Client: How can a nanobody cover a site rich in aromatic and aliphatic side chains while satisfying the polar groups among them? The target is a Saccharomycetales coenzyme Q-binding protein COQ10 START domain-containing protein.

Target sequence: MLKSAGRPRALHLSGLLRQSEQSYTLTKKFNHPQYLMYQLISQVDKYHEFIPYCTESFVRARDDHGQPLVAGLRVGFQQFDEEFTCDLQCKQPELIVARSITHSLFKFLETRWTVHTLDDEHCKAVLNLRYEFKNELYNQLSSFFATKVANLMFRSFEKRAFEVAQGKLSDN

Starting nanobody: QVQLQESGGGLVQAGGSLRLSCVASGRIFSDFIMVWFRQAPGKERKFVAAIQDGDTDYAESVKGRFTISRDNAKNTVHLQMNSLKPEDTAVYYCHSLNIMWGLEYWGKGTQVTVSS

This is the structural model for those sequences.
Amino acid sequence: MLKSAGRPRALHLSGLLRQSEQSYTLTKKFNHPQYLMYQLISQVDKYHEFIPYCTESFVRARDDHGQPLVAGLRVGFQQFDEEFTCDLQCKQPELIVARSITHSLFKFLETRWTVHTLDDEHCKAVLNLRYEFKNELYNQLSSFFATKVANLMFRSFEKRAFEVAQGKLSDN
Amino acid sequence: QVQLQESGGGLVQAGGSLRLSCVASGRIFSDFIMVWFRQAPGKERKFVAAIQDGDTDYAESVKGRFTISRDNAKNTVHLQMNSLKPEDTAVYYCHSLNIMWGLEYWGKGTQVTVSS
Repeated sequence: MLKSAGRPRALHLSGLLRQSEQSYTLTKKFNHPQYLMYQLISQVDKYHEFIPYCTESFVRARDDHGQPLVAGLRVGFQQFDEEFTCDLQCKQPELIVARSITHSLFKFLETRWTVHTLDDEHCKAVLNLRYEFKNELYNQLSSFFATKVANLMFRSFEKRAFEVAQGKLSDN
Repeated sequence: QVQLQESGGGLVQAGGSLRLSCVASGRIFSDFIMVWFRQAPGKERKFVAAIQDGDTDYAESVKGRFTISRDNAKNTVHLQMNSLKPEDTAVYYCHSLNIMWGLEYWGKGTQVTVSS
């Protein structure tokens, strides 16, 4: 049973204690430098090149340093065709936070990436997922879900990083 | 198009066994979590078991009695139900979910009835 230190058990505000958000933290060591992994995670407008089912991806607004502030994806699979949008807060080269504006599964979904340099060729990425499902049927799948989402994201970025590194080496 | 077709339901006495199958058409097997839900008469639909990439999860009420498995060659998911009890009586639904985007498909369900 999860209890937040900032939410005492005696507080019985309607719905607050029953609609707890889920929070999971997952970590991955990448065999790639911090700047590359930050770049790949933050370049949402490139996601259609490597994210499964993503048919379009775009950045609608950027800050004064060129980092995305509002971005979105279009996902297509057979008859499914939906647009998902998010607000972002980025601090290059170490932090990317995306908060869903729309999502078919979640009332809200926040992804928080923190990327730490380990050495010139390796970094550690920490992913924190915060979310609440729209459909209560999925509540019992929460930890199973978080692990599978994180692994899909890790694999997608790892594969992309490998392809970028190989193409870079081939061009050089 | 993806379609899910359940089979294997029926009438069985308490203590008996049934094996449910769900055949998926199209490309959904490797990218999706496959899930069994059930809905007893007048009750909410409830989670039974899930599988993705060999990892499994079960509702507490069925642990040790039910086993979910996946046959990638036949694009099929099974639910082996042993030591059945009257409270297992329900329509059992096969469900697939792409966890990245919330793409989901439901089967039409198969009835399981456990008599005492």

Consultant: Every structure and outcome here is computed, with nothing measured at the bench. Numbering runs sequentially along each chain, without an antibody scheme. Each round mutates the nanobody and is compared with the parent sequence, the best design so far.

Client: Take F32->Y in CDR1 and L97->K in CDR3. F32 grazes target Y53 and F77; L97 rests against target Y138.

Consultant: Predicted binding is far weaker, and the complex cannot be placed reliably. Burying lysine's charge may be costly, but neither mutation is isolated.

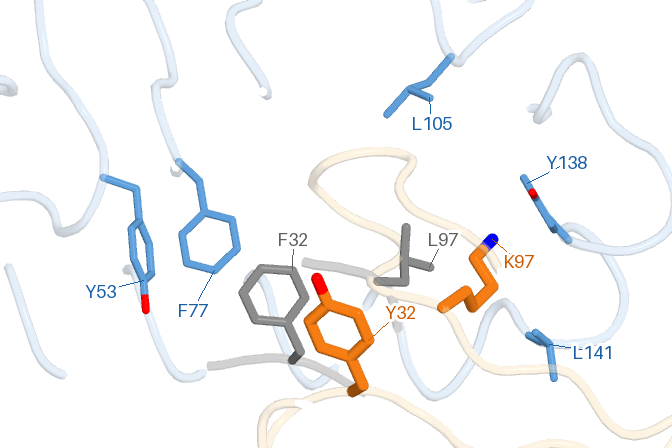
L97->K and F32->Y near target Y53, F77 and Y138, with old side chains gray, new ones orange and target residues blue. These views use one predicted model apiece and draw its polar contacts as dashes; the discussion ignores those that don't recur across predictions.

Client: What about I33->P in CDR1 with E104->I in CDR3? I33 contacts target F144; E104 hydrogen-bonds to target Y138.

Consultant: Predicted affinity is much lower. Proline meets target F145 and K148, isoleucine target L105. Target Y138 loses hydrogen bonds from both binder E104 and H95, a plausible cause.

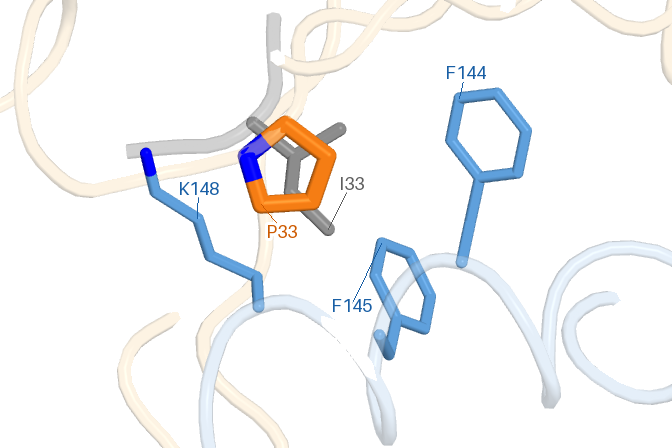
I33->P beside target F144, F145 and K148.

Client: And R27->T in CDR1 with D55->S in CDR2? R27 skims target Y53 and F77; D55 forms a salt bridge with target K148.

Consultant: The modelled interaction gets stronger, so both enter the parent sequence. The new residues make little contact and the bridge goes, but binder D57 gains a hydrogen bond to target Q140, which may compensate.

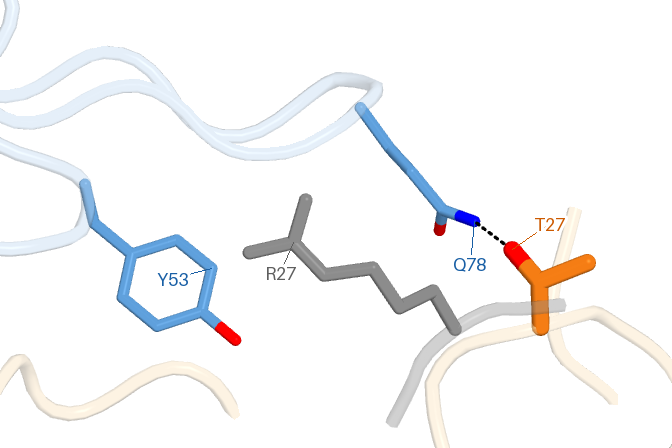
R27->T near target Y53 and Q78.

Client: What does L97->F do alone, against target Y138?

Consultant: Predicted binding is weaker. The ring adds target L141, while binder framework R45 loses target L137. Perhaps the bulk shifts the fit.

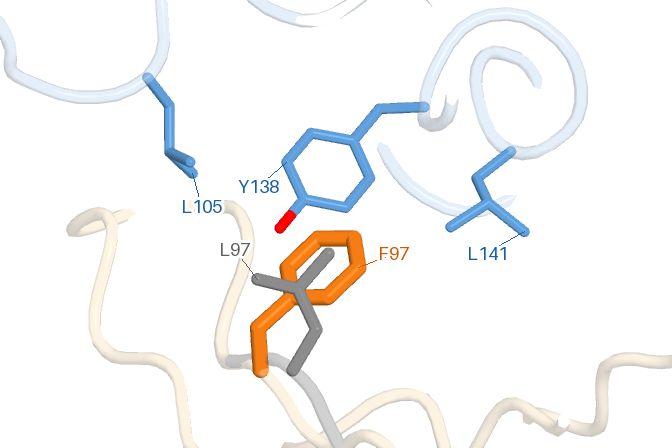
L97->F beside target L105, Y138 and L141.

Client: Consider D57->S in CDR2 and Y105->V in CDR3. D57 bonds to target Q140 and touches F144; Y105 brushes target Q78.

Consultant: The pair lowers predicted affinity. Valine stays peripheral, and serine keeps F144 but loses the Q140 bond, the likely cost.

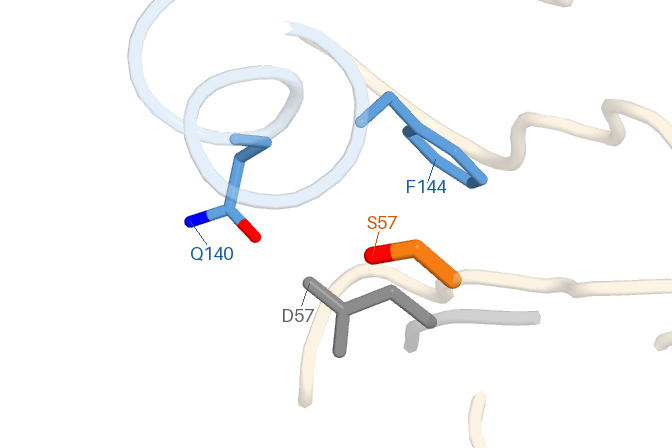
D57->S beside target Q140 and F144.

Client: And D57->P alone, at those same contacts?

Consultant: The modelled interaction gets weaker. Proline also keeps target F144 without bonding to Q140, suggesting that this bond matters.

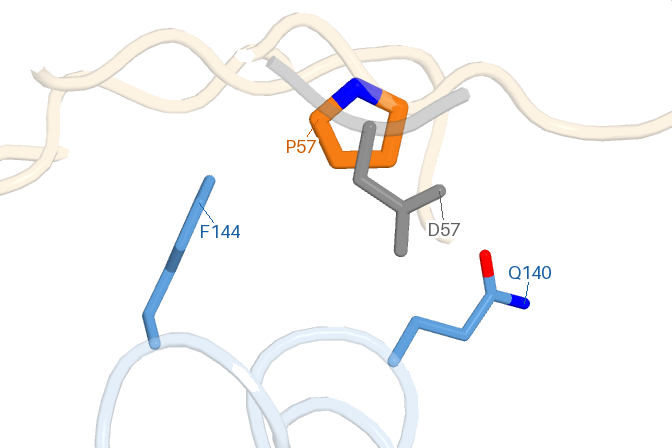
D57->P beside target Q140 and F144.

Client: In CDR3, I99 nestles against target F133, L141 and F145. How does I99->R fare?

Consultant: Predicted binding is much weaker, with no dependable pose. These hydrophobic neighbours probably cannot accommodate a charge.

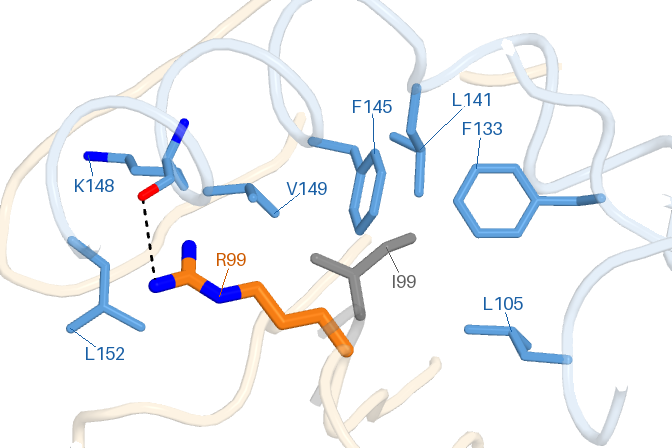
I99->R among target F133, L141 and F145.

Client: What about S55->F, where serine hardly reaches target F144?

Consultant: Predicted affinity is essentially unchanged, so serine stays. The ring scarcely reaches F144 either, apparently burying little.

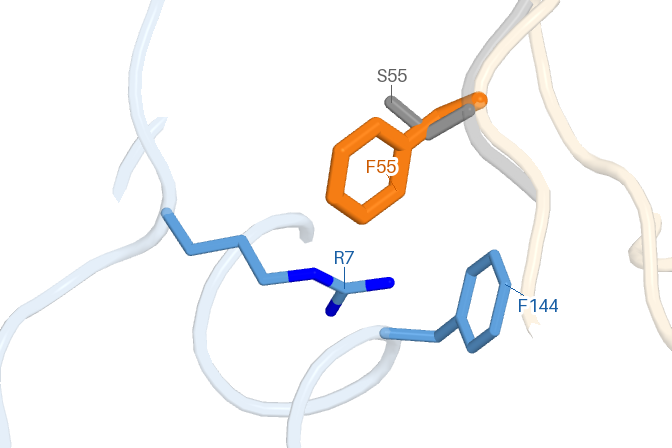
S55->F near target R7 and F144.

Client: And I99->F, facing target F133, L141 and F145?

Consultant: Predicted binding is stronger, and F99 joins the parent sequence. It keeps those partners and adds target L105, F106 and Y138. The larger ring probably fills this aromatic pocket more completely.

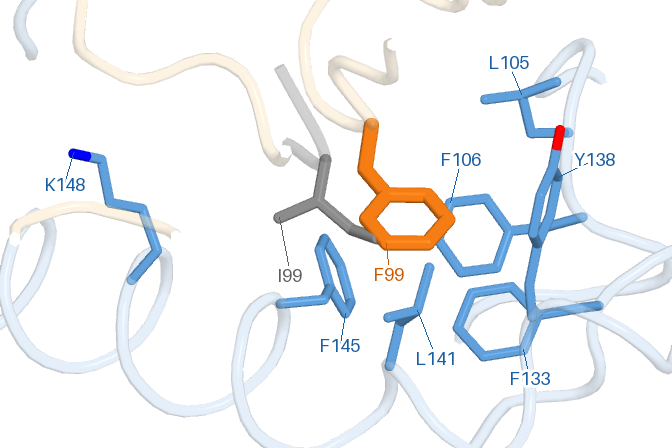
I99->F among target F106, F133, Y138 and F145.

Client: Take D31->F in CDR1 with W101->V in CDR3. D31 now grazes target Y53 and K148; W101 covers target Y53, V75, G76, F77 and F80.

Consultant: The modelled interaction holds about level; neither is kept. Valine retains only V75 and G76, while binder F31 picks up Y53 and F77, possibly offsetting the loss.

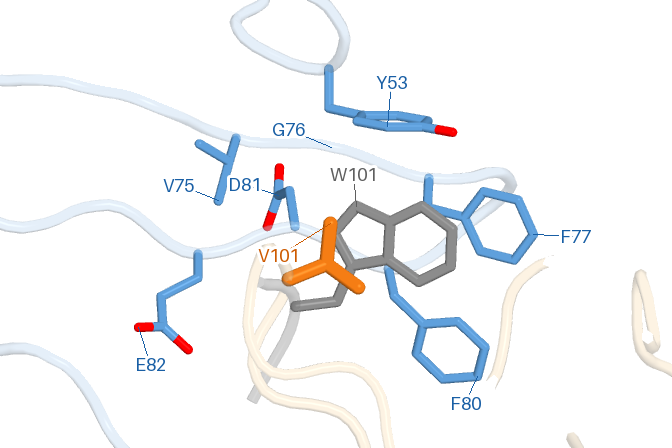
W101->V near target Y53, V75, G76 and F77.

Client: What of I33->L, against target F144, with W101->M on that same target patch?

Consultant: Predicted affinity is higher, and both carry forward. Leucine adds target L141, while methionine keeps target Y53 and F77. A closer fit to the helix may help, though the credit cannot be divided.

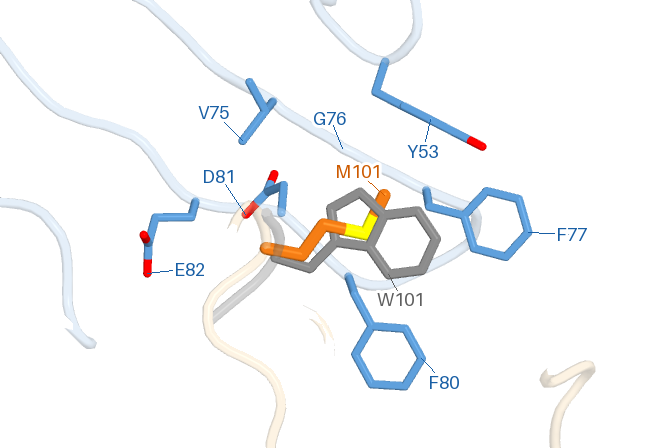
W101->M near target Y53, F77 and F80.

Client: How about L33->V and L97->V? L33 contacts target L141 and F144, and L97 target Y138.

Consultant: Predicted binding is about the same, so the leucines remain. The valines keep those partners, suggesting that smaller aliphatic groups suffice.

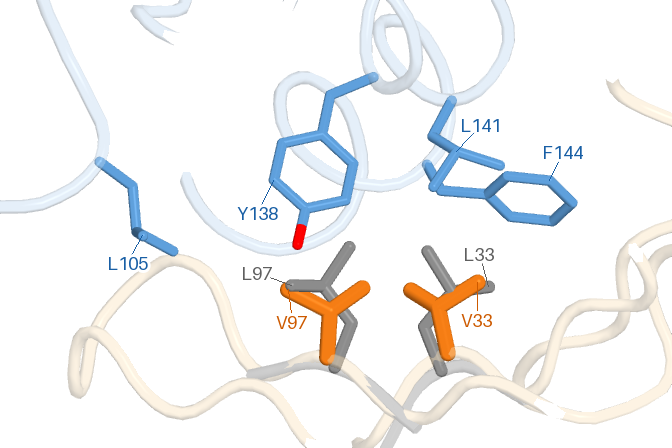
L33->V and L97->V beside target Y138, L141 and F144.

Client: And A50->L in CDR2 with F99->G? A50 touches target F144; F99 occupies its pocket and makes a backbone hydrogen bond to target H103.

Consultant: The modelled interaction gets far weaker. Leucine still meets F144, but glycine only skims target H103, L105 and F145. The emptied pocket is the likelier cause.

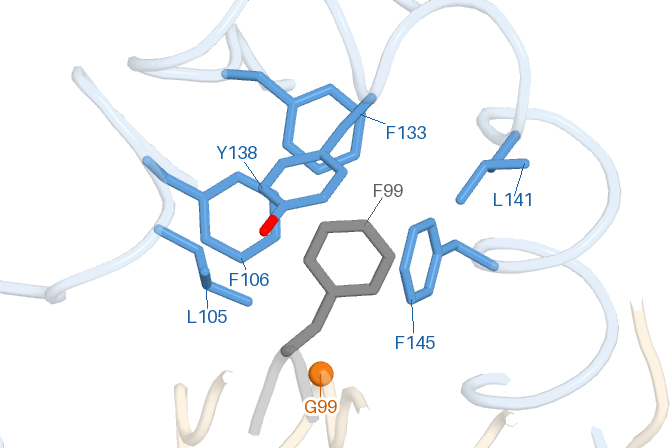
F99->G among target F106, F133, Y138 and F145.

Client: Consider S55->I and D57->Q. S55 brushes target F144; D57 touches it and bonds to target Q140.

Consultant: Predicted affinity barely moves, and neither is adopted. Both contact F144, and glutamine hydrogen-bonds to target S143, perhaps replacing the Q140 bond.

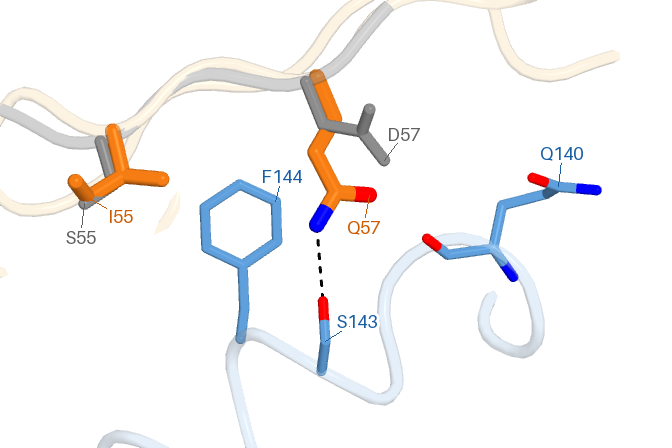
D57->Q and S55->I beside target Q140, S143 and F144.

Client: What about I51->F in CDR2, where isoleucine grazes target F144?

Consultant: Predicted binding is similar, so I51 stays. Phenylalanine also only grazes F144, so the position seems peripheral.

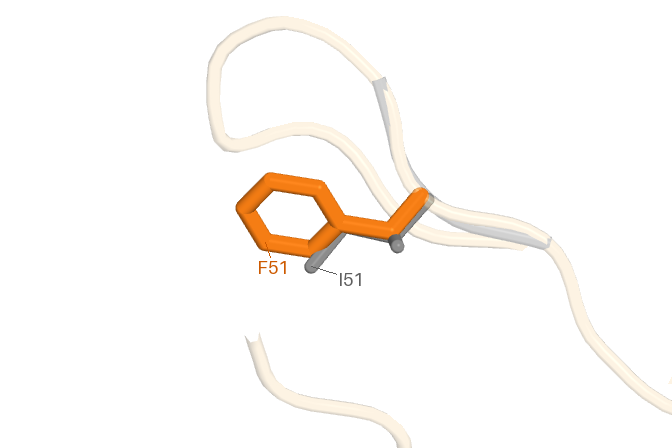
I51->F, with no target residue close enough to draw.

Client: Take L33->I with M100->N in CDR3. L33 meets target L141 and F144; M100 lies against target V149 and L152, its backbone bonded to target H103.

Consultant: Predicted affinity is far lower. Isoleucine loses L141, while asparagine loses the H103 bond and hardly reaches V149 or L152. A short polar group probably suits that greasy surface poorly, though both mutations may contribute.

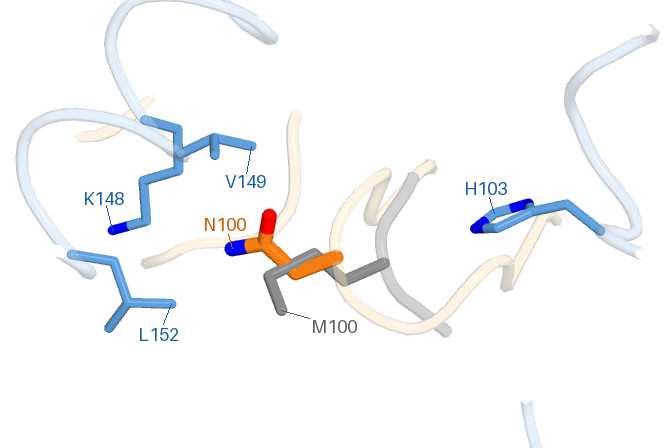
M100->N near target H103, V149 and L152.

Client: And L97->F with L103->R in CDR3? The leucines contact target Y138 and F80, respectively.

Consultant: The modelled interaction gets much weaker. Both contacts persist and phenylalanine adds target L105, but binder F99 and M100 lose their backbone bonds to target H103. L97->F was already unfavourable alone; arginine may disturb the loop further.

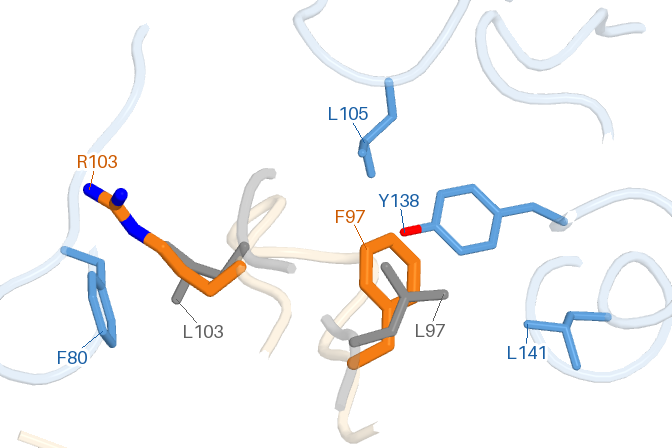
L97->F and L103->R near target F80, L105 and Y138.

Client: What about V35->T in CDR1 with G102->F in CDR3? V35 contacts target L141; G102 skims target E82, H103, S104 and L105.

Consultant: Predicted binding is weaker. Threonine nearly loses L141. The ring reaches target V75, E82, F84, H103 and L105, but binder F99 loses its H103 bond, and binder L97 and F99 lose target Y138. Added bulk may displace the loop, though threonine could share the blame.

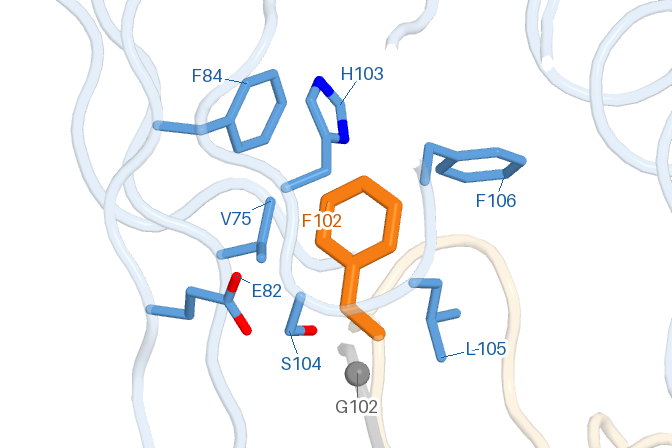
G102->F among target V75, E82, F84 and H103.

Client: Which design comes out best overall?

Consultant: The one carrying R27->T, I33->L, D55->S, I99->F and W101->M. Its predicted binding is far stronger than the start's, with a confidently modelled interface.

Final sequence: QVQLQESGGGLVQAGGSLRLSCVASGTIFSDFLMVWFRQAPGKERKFVAAIQDGSTDYAESVKGRFTISRDNAKNTVHLQMNSLKPEDTAVYYCHSLNFMMGLEYWGKGTQVTVSS

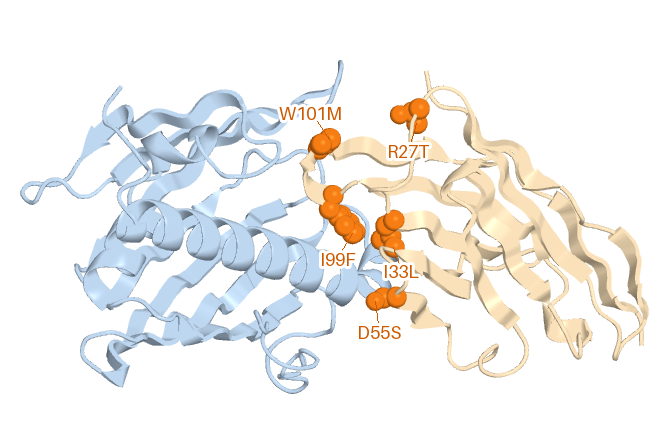
The final complex, target pale blue and binder pale orange, with side chains that differ from the start as orange spheres.

Client: So what does this target want from a binder?

Consultant: The predictions favor a hydrophobic CDR3, with phenylalanine at 99 among target F106, F133, Y138, L141 and F145, the only gain traced to a single mutation. They also favor binder M100 against target V149 and L152, and modest aliphatic residues at binder 33, 35, 97 and 103, although most of that evidence comes from paired mutations. Binder 101 need not be aromatic.

Around this core, the favored design keeps hydrogen bonds from binder H95 and E104 to target Y138, from binder 57 to target Q140, and from the CDR3 backbone to target H103. The predictions argue against positive charge at binder 97, 99 or 103, stripping the hydrophobic side chain from 99 or 100, and rings at 97 or 102, where new contacts come with the loss of existing ones.